# Binder variants against pyocin activator protein PrtN

The target is pyocin activator protein PrtN, from Pseudomonadota.

Target sequence: MNTLFLLLAQYEGQAVIPLDRICADYMRLTVEKFKRKCLLGEIDIPIVRLGADSQKAALGIHIRDLATYIDEQRAKAMNEQNKLMGRAA

Starting binder sequence: SLAALYKKVTKTFKKYKKYIIALINAVLNGIFRSKAEIKSMVSDLVSVIEKDKSDEAKKALKLVLAFAKAVAENDNFTEKDAEKVLKSFFKSN

Here is the predicted structure of the unmutated complex.
């Protein structure tokens, strides 16, 4: 089973996951620090706004984009491990 | 309502409840890109369920296959379609 399927099971098929859940489950950051890192491009995940365009709009991450990010971080970790072990890319 | 039927799912299924609810919600929320992707996810879930010989697994398989059939037969699968599948399942099981 792929990353998307595992996340769907974790979040019961919810399309957009609230930032507080993402931070608790995966990022080990406060919501505000996570938002800041996304804004600055340090974490390359689009933040989705739901509802009215306002400061209080509900913010989340689309479950597919979370799956993509996890897969990209895995690929990055694999590349770094291969370099440490003297393996070709 | 769909919520009431999901409560029946959680009472009927202990091991497979999360996967059943996740599959239905993912289809309703438009998460999958195509019917082929839905079929692939169903196939993966079926493969896991088929290894389990319990009575719960047999019921879960029936429901997943009924849901997959309904999705394949409907170009625009709706919440009412999901309710119909669940109601029919619980009436017969």
């Amino acid at each position: 089973m792929n990353t998307l399927f595992l996340l769907l099971a974790q979040y019961e098929g919810q399309a957009v996951i609230p930032l507080d859940r993402i931070c608790a489950d995966y990022m080990r950051l406060t919501v505000e620090k996570f938002k800041r890192k996304c804004l600055l491009g340090e974490i390359d995940i689009p933040i989705v706004r739901l509802g009215a365009d306002s400061q209080k709009a509900a913010l989340g991450i689309h479950i597919r984009d979370l799956a993509t990010y996890i897969d990209e971080q895995r690929a990055k970790a694999m590349n770094e491990q291969n370099k440490l072990m003297g393996r070709a890319a | 309502s769909l919520a009431a039927l999901y409560k029946k799912v959680t009472k009927t299924f202990k091991k497979y409840k999360k996967y059943i609810i996740a599959l239905i919600n993912a289809v309703l929320n438009g998460i999958f890109r195509s019917k082929a992707e839905i079929k692939s996810m169903v196939s993966d879930l079926v493969s896991v369920i088929e290894k389990d010989k319990s009575d719960e697994a047999k019921k879960a398989l029936k429901l997943v296959l009924a849901f997959a059939k309904a999705v394949a037969e409907n170009d625009n699968f709706t919440e009412k379609d999901a309710e119909k599948v669940l109601k029919s399942f619980f009436k017969s099981n």

All structures and binding outcomes here are computed predictions, not laboratory measurements.

## Round 1

Q: The starting minibinder is the first template, the design to beat. Its L45, in helix 3, rests against target F5. Is it true that L45A would leave predicted binding unaffected?

A: Yes, essentially unaffected, so the template stays. A45 still touches target F5, which suggests that leucine's extra carbons bring little net benefit here.

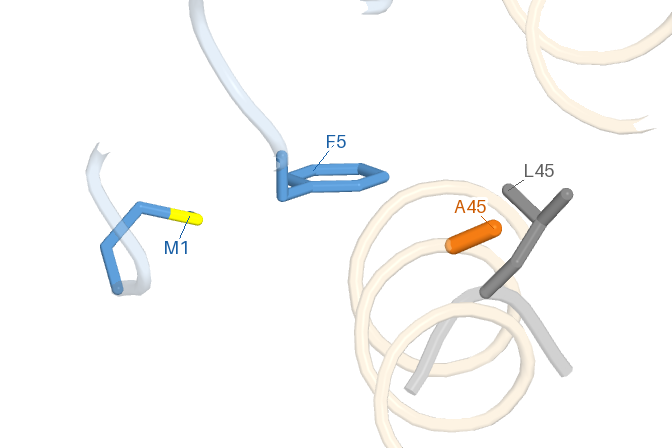
L45A beside target M1 and F5, with the old side chain in gray, the new one in orange and target residues in blue. In every panel, a dashed line is a polar contact in that particular model; the text follows the consensus of the predictions, so the two can differ.

## Round 2

Q: Binder M41, in helix 3, also lies against target F5. Would the M41F variant be expected to bind better or worse than the template?

A: Far better, and it becomes the template. F41 reaches target L8 as well as F5. Elsewhere, binder K18 gains contact with target E12, and binder D44 with target M1 and F5. A broad, rigid aromatic ring probably fills this hydrophobic patch more fully than flexible methionine does.

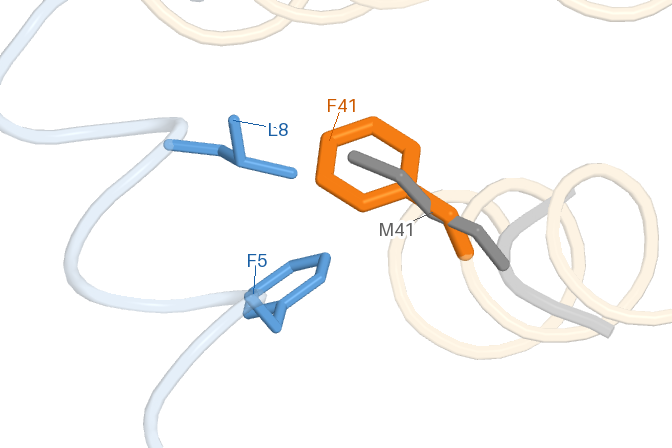
M41F with target F5 and L8.

## Round 3

Q: I31, in a binder loop, touches target L8, G13, A15 and I63, and its backbone hydrogen-bonds to target R64. If the I31A variant were built, would it be expected to outbind the template?

A: Probably not; it is predicted to fall far short and is dropped. A31 keeps the backbone bond and the contact with target A15, but loses the rest. A methyl group seems too small to fill this largely nonpolar hollow.

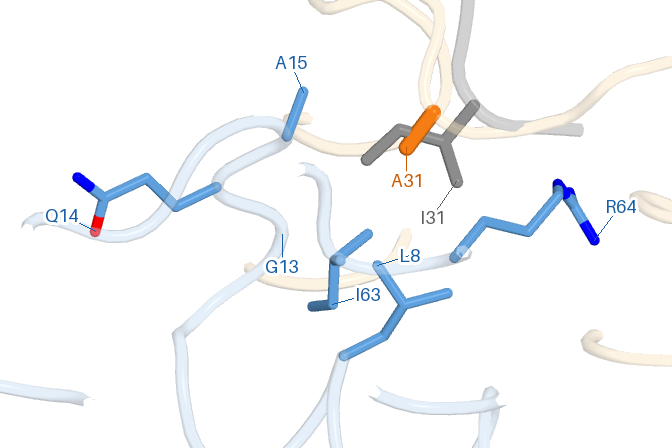
I31A among target L8, G13, A15, I63 and R64.

## Round 4

Q: Binder K14 sits in a loop without lasting target contact, while V48 in helix 3 touches target M1. Is it true that K14P+V48I would leave predicted binding unaffected?

A: No, predicted binding rises, and both replacements enter the template. I48 reaches target F5 as well as M1, while P14 still makes no lasting contact. Isoleucine's extra carbon may improve packing, and proline may stiffen the loop. Neither is tested alone, so the credit cannot be assigned.

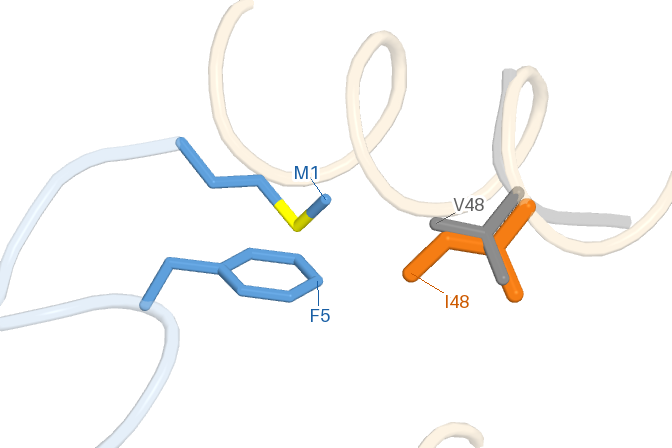
V48I with target M1 and F5.

## Round 5

Q: Binder Y19 in helix 2 lies against target F5 and A9, and binder D44 in helix 3 against target M1 and F5. Would Y19F+D44S be predicted to bind better or worse than the template?

A: Worse, so the template stands. F19 keeps the same partners, but S44 loses target M1, and binder I21 loses its contact with target E12. The shorter serine may cover less surface, or the tyrosine hydroxyl may matter in a way the contacts do not show.

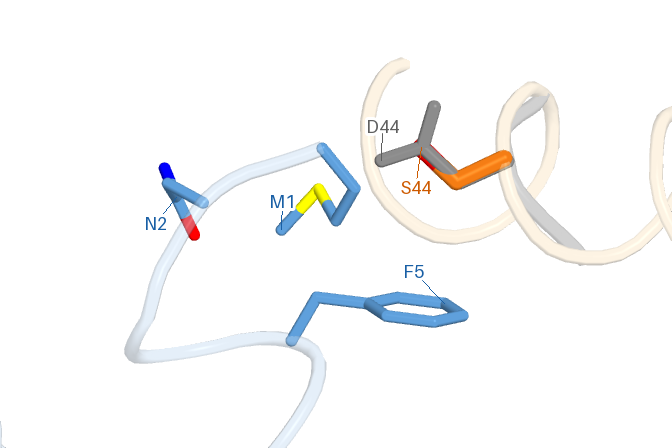
D44S with target M1, N2 and F5.

## Round 6

Q: Binder K18 in helix 2 touches target E12, and binder F41 covers target F5 and L8. Assuming K18L+F41N were built, would it be expected to beat the template at binding?

A: Probably not; it fares far worse in the prediction and is discarded. It cannot be placed reliably on the target, so its contacts are unknown. Losing a positive charge near glutamate could hurt, as could putting a polar amide on a hydrophobic patch.

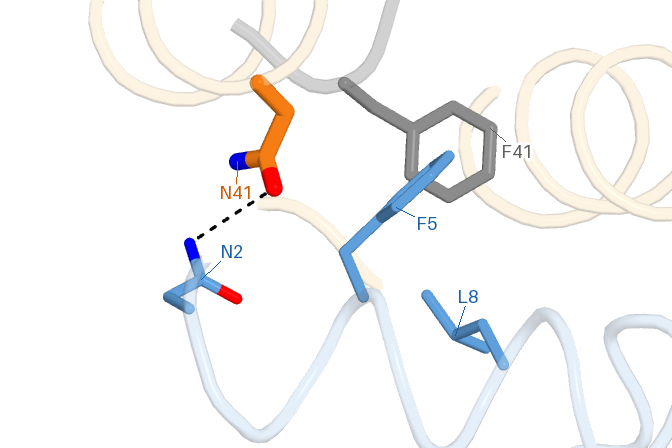
F41N with target N2, F5 and L8.

## Round 7

Q: Binder loop residue F32 leans on target L8. Is it true that F32E would leave predicted binding unchanged?

A: No, predicted binding drops steeply, and F32 stays. E32 still touches target L8 and adds a salt bridge to target R64, while binder R33 loses contact with that arginine. The new ion pair apparently cannot repay the cost of trading an aromatic ring for a charge beside leucine.

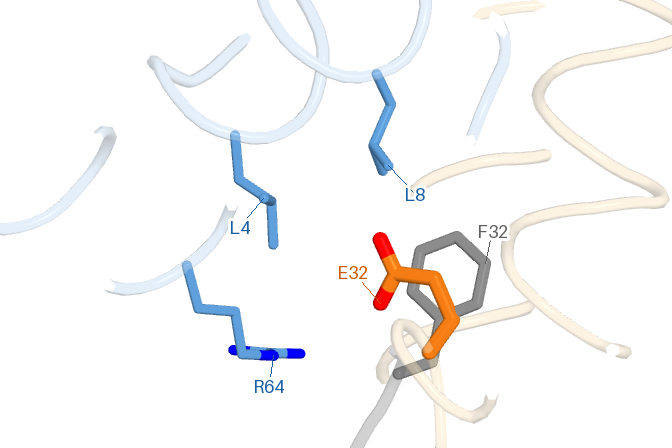
F32E with target L4, L8 and R64.

## Round 8

Q: In binder helix 3, F41 contacts target F5 and L8, and I48 contacts target M1 and F5. Would F41A+I48F be expected to bind better or worse than the template?

A: Far worse, and neither is kept. A41 loses target L8, and F48 loses target F5. Binder I21 and D44 also lose their contacts, while binder Y19, A22 and L45 gain some. A ring farther along the helix seems no substitute for the one at 41, though either replacement could contribute to the loss.

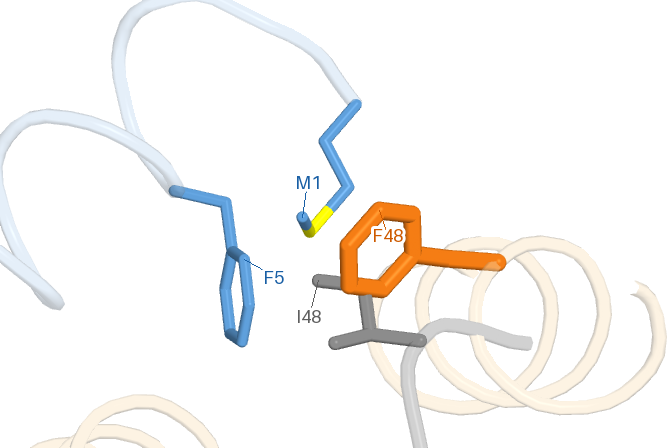
I48F with target M1 and F5.

## Round 9

Q: Binder F41 meets target F5 and L8, and binder D44, a helical turn away, meets target M1 and F5. If F41T+D44F were built, would it be predicted to beat the template?

A: Probably not; it falls far short in the prediction and is set aside. T41 retains only target F5, and F44 lies against target N2 and F5. Binder I21 and I48 disengage as A22 and L45 gain contacts. The result again fits a need for hydrophobic bulk at 41, although the effect of D44F is not separated.

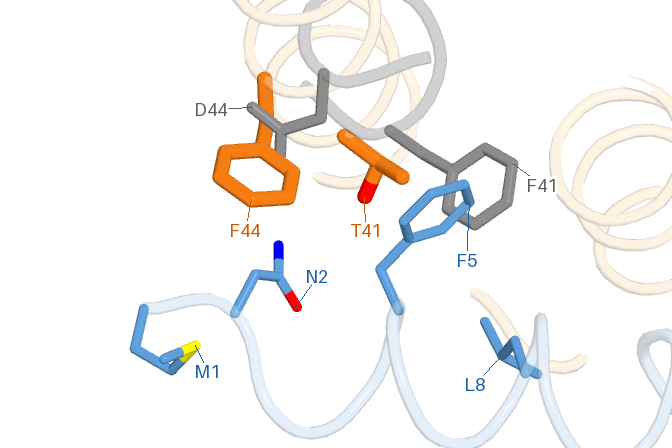
F41T+D44F with target M1, N2, F5 and L8.

## Round 10

Q: Binder loop residue R33 lies against target R64, bringing like charges together. Is it true that R33Y would leave predicted binding unaffected?

A: Yes, essentially, and the template keeps R33. Y33 stays against target R64 and hydrogen-bonds to it. Swapping repulsion for a hydrogen bond looks favorable, so the contacts do not explain the tie.

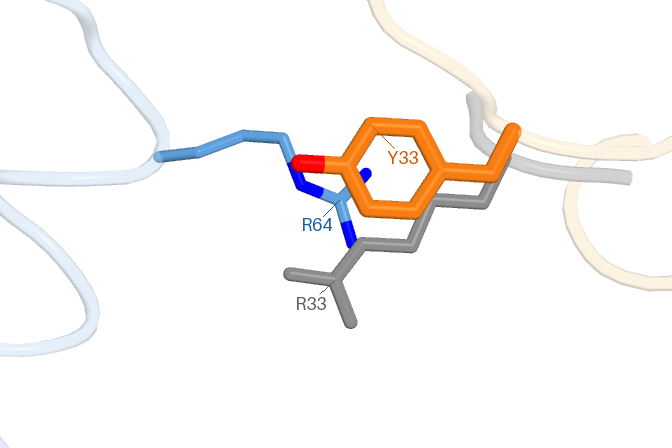
R33Y with target R64.

## Round 11

Q: Binder E37, in helix 3, forms a salt bridge with target R64. Would the E37D variant be predicted to bind better or worse than the template?

A: Worse, so E37 remains. D37 preserves the bridge, and binder L45 gains contact with target F5, so no lost contact accounts for the decline. Aspartate is shorter and less suited to helices, which may strain the bridge or weaken helix 3.

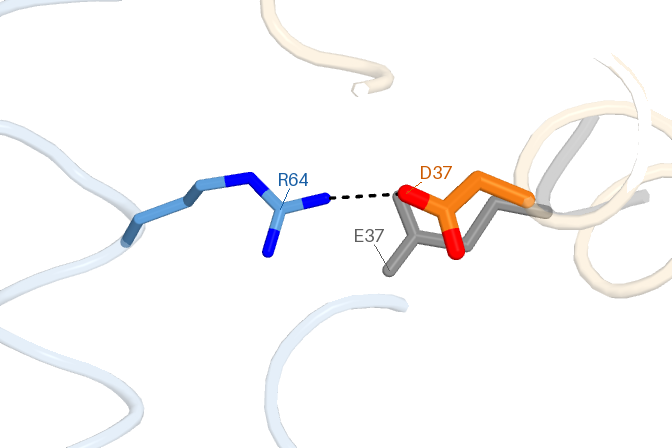
E37D with target R64.

## Round 12

Q: Binder A22 in helix 2 touches target E12, while binder L45 now only grazes target F5. Assuming A22L+L45F were built, would it be expected to outbind the template?

A: Probably not; predicted binding is far poorer, and the pair is dropped. No dependable bound arrangement emerges. Both replacements add bulk, so crowding is plausible, but this round alone cannot say where.

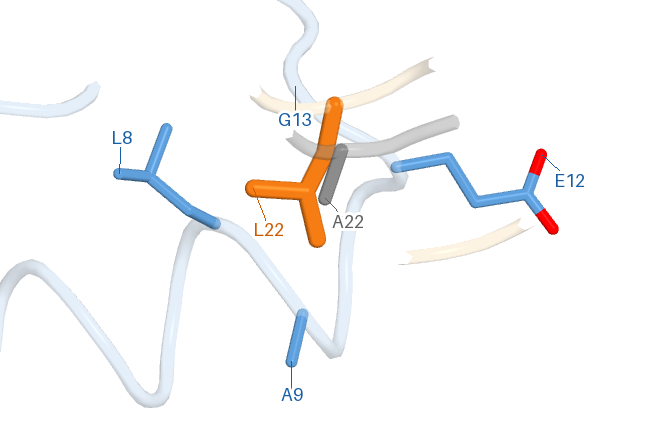
A22L with target L8, A9, E12 and G13.

## Round 13

Q: Take binder A22 again, with its contact to target E12. Is it true that A22L alone would leave predicted binding unaffected?

A: No, predicted binding falls sharply, and the template is unchanged. The complex is again too uncertain to read contacts from, so A22L does severe harm without L45F. Helix 2 probably approaches the target too closely here to admit a leucine.

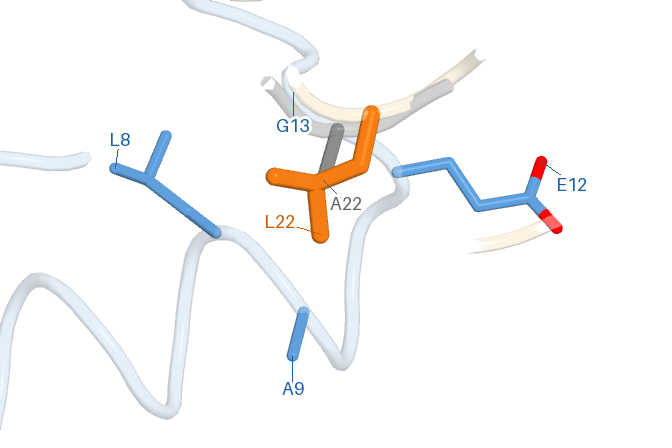
The single replacement A22L beside target L8, A9, E12 and G13.

## Round 14

Q: Binder I21 in helix 2 touches target E12, and binder I31 nestles among target L8, G13, A15 and I63. Would I21V+I31V be expected to bind better or worse than the template?

A: Neither; it is about the same and is not adopted. V21 only brushes target E12. V31 loses target G13 but holds L8, A15, I63 and the backbone bond to R64. Unlike alanine, branched valine seems large enough to preserve the hydrophobic packing at 31.

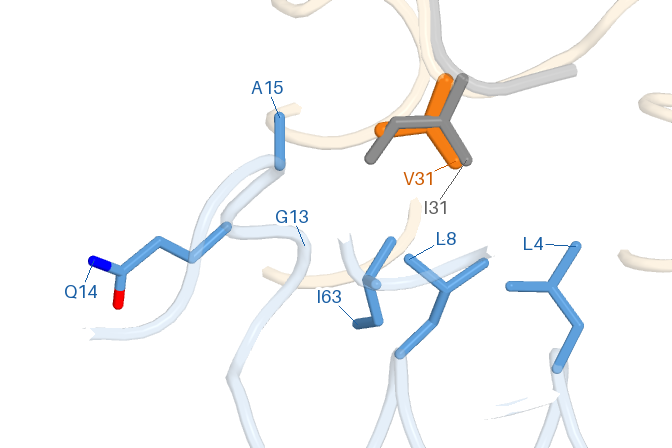
I31V among target L8, G13, A15 and I63.

## Round 15

Q: A22G removes the methyl group from binder A22, which touches target E12. If this variant were built, would it be expected to beat the template at binding?

A: Probably not; they are predicted to be even, and A22 stays. G22 makes only glancing contact with target L8, E12 and G13, while binder L45 settles against target F5. Together with A22L, this suggests that smallness matters more at 22 than any contact the methyl makes.

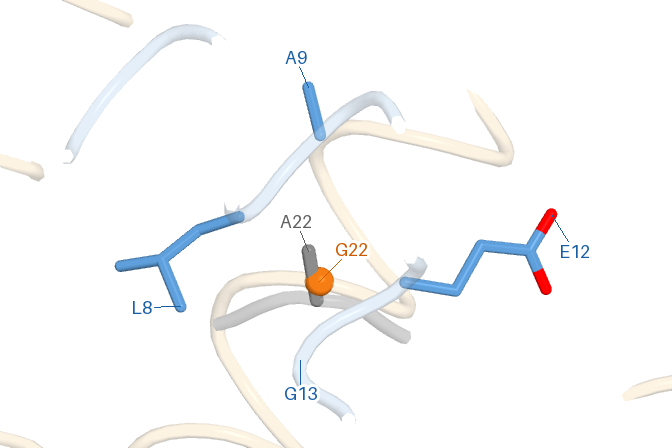
A22G with target L8, A9, E12 and G13.

## Round 16

Q: The template now carries K14P+M41F+V48I, and its L45 only skims target F5. Is it true that L45A would leave predicted binding unaffected in this setting?

A: No, predicted binding rises, and the variant becomes the template. A45 rests against target F5, and binder K17 in helix 2 gains contact with target E12. The same replacement is neutral in round 1, so its value depends on context. With the larger F41 and I48 on either side, alanine may let helix 3 seat more snugly.

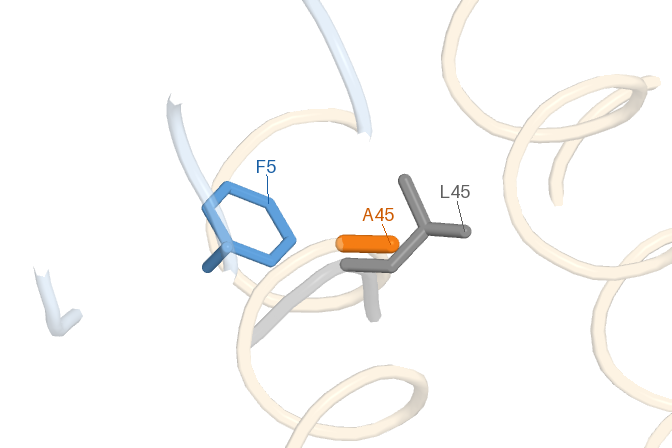
L45A with target F5.

## Round 17

Q: Binder A22 touches target E12, and binder I31 fits among target L8, G13, A15 and I63. Would A22M+I31W be predicted to bind better or worse than the template?

A: Far worse, so the template holds. The variant has no trustworthy placement on the target. Methionine may crowd position 22 as leucine seems to, and tryptophan may overfill the hollow at 31, but their effects cannot be separated.

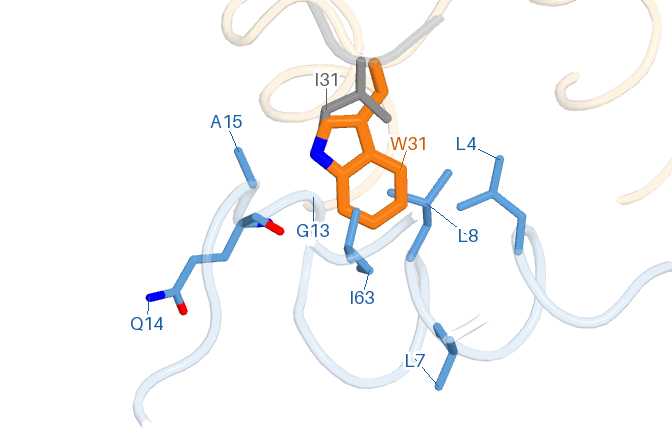
I31W laid onto the template's pose, among target L4, L8, G13, A15 and I63.

## The final design and what the target wants

The best design is that of round 16, carrying K14P+M41F+L45A+V48I. It is predicted to bind far better than the start, and its interface is modelled with confidence.

Final binder sequence: SLAALYKKVTKTFPKYKKYIIALINAVLNGIFRSKAEIKSFVSDAVSIIEKDKSDEAKKALKLVLAFAKAVAENDNFTEKDAEKVLKSFFKSN

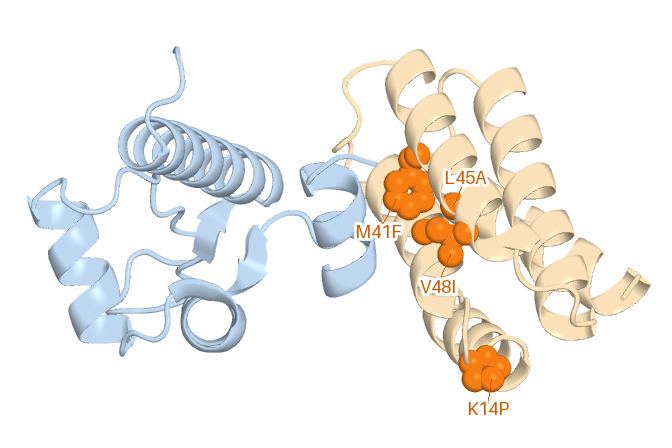
The whole final complex, with the target in pale blue, the binder in pale orange and side chains that differ from the start as orange spheres.

The predictions favor close hydrophobic cover of target F5 and L8. Phenylalanine at binder position 41 gives the clearest gain, and alanine at 45 helps in a design that already has P14, F41 and I48. Binder Y19, D44 and I48 extend the cover toward target A9 and M1, though each is varied only in pairs.

In the binder's contact loop, the predictions favor a medium, branched hydrophobic residue at 31, isoleucine or apparently valine, and phenylalanine over glutamate at 32. Facing target R64, binder position 37 does better with glutamate than aspartate, while 33 accepts arginine or tyrosine. In helix 2, position 22 is best kept small, as alanine or glycine. Binder N25 and N29 hydrogen-bond to the backbone of target E12 and G13, but their importance is untested.

The predictions argue against bulk at binder position 22, alanine at 31 and a negative charge at 32, even one that adds a salt bridge. They also argue against giving up F41, since every paired replacement that makes it small or polar fares far worse.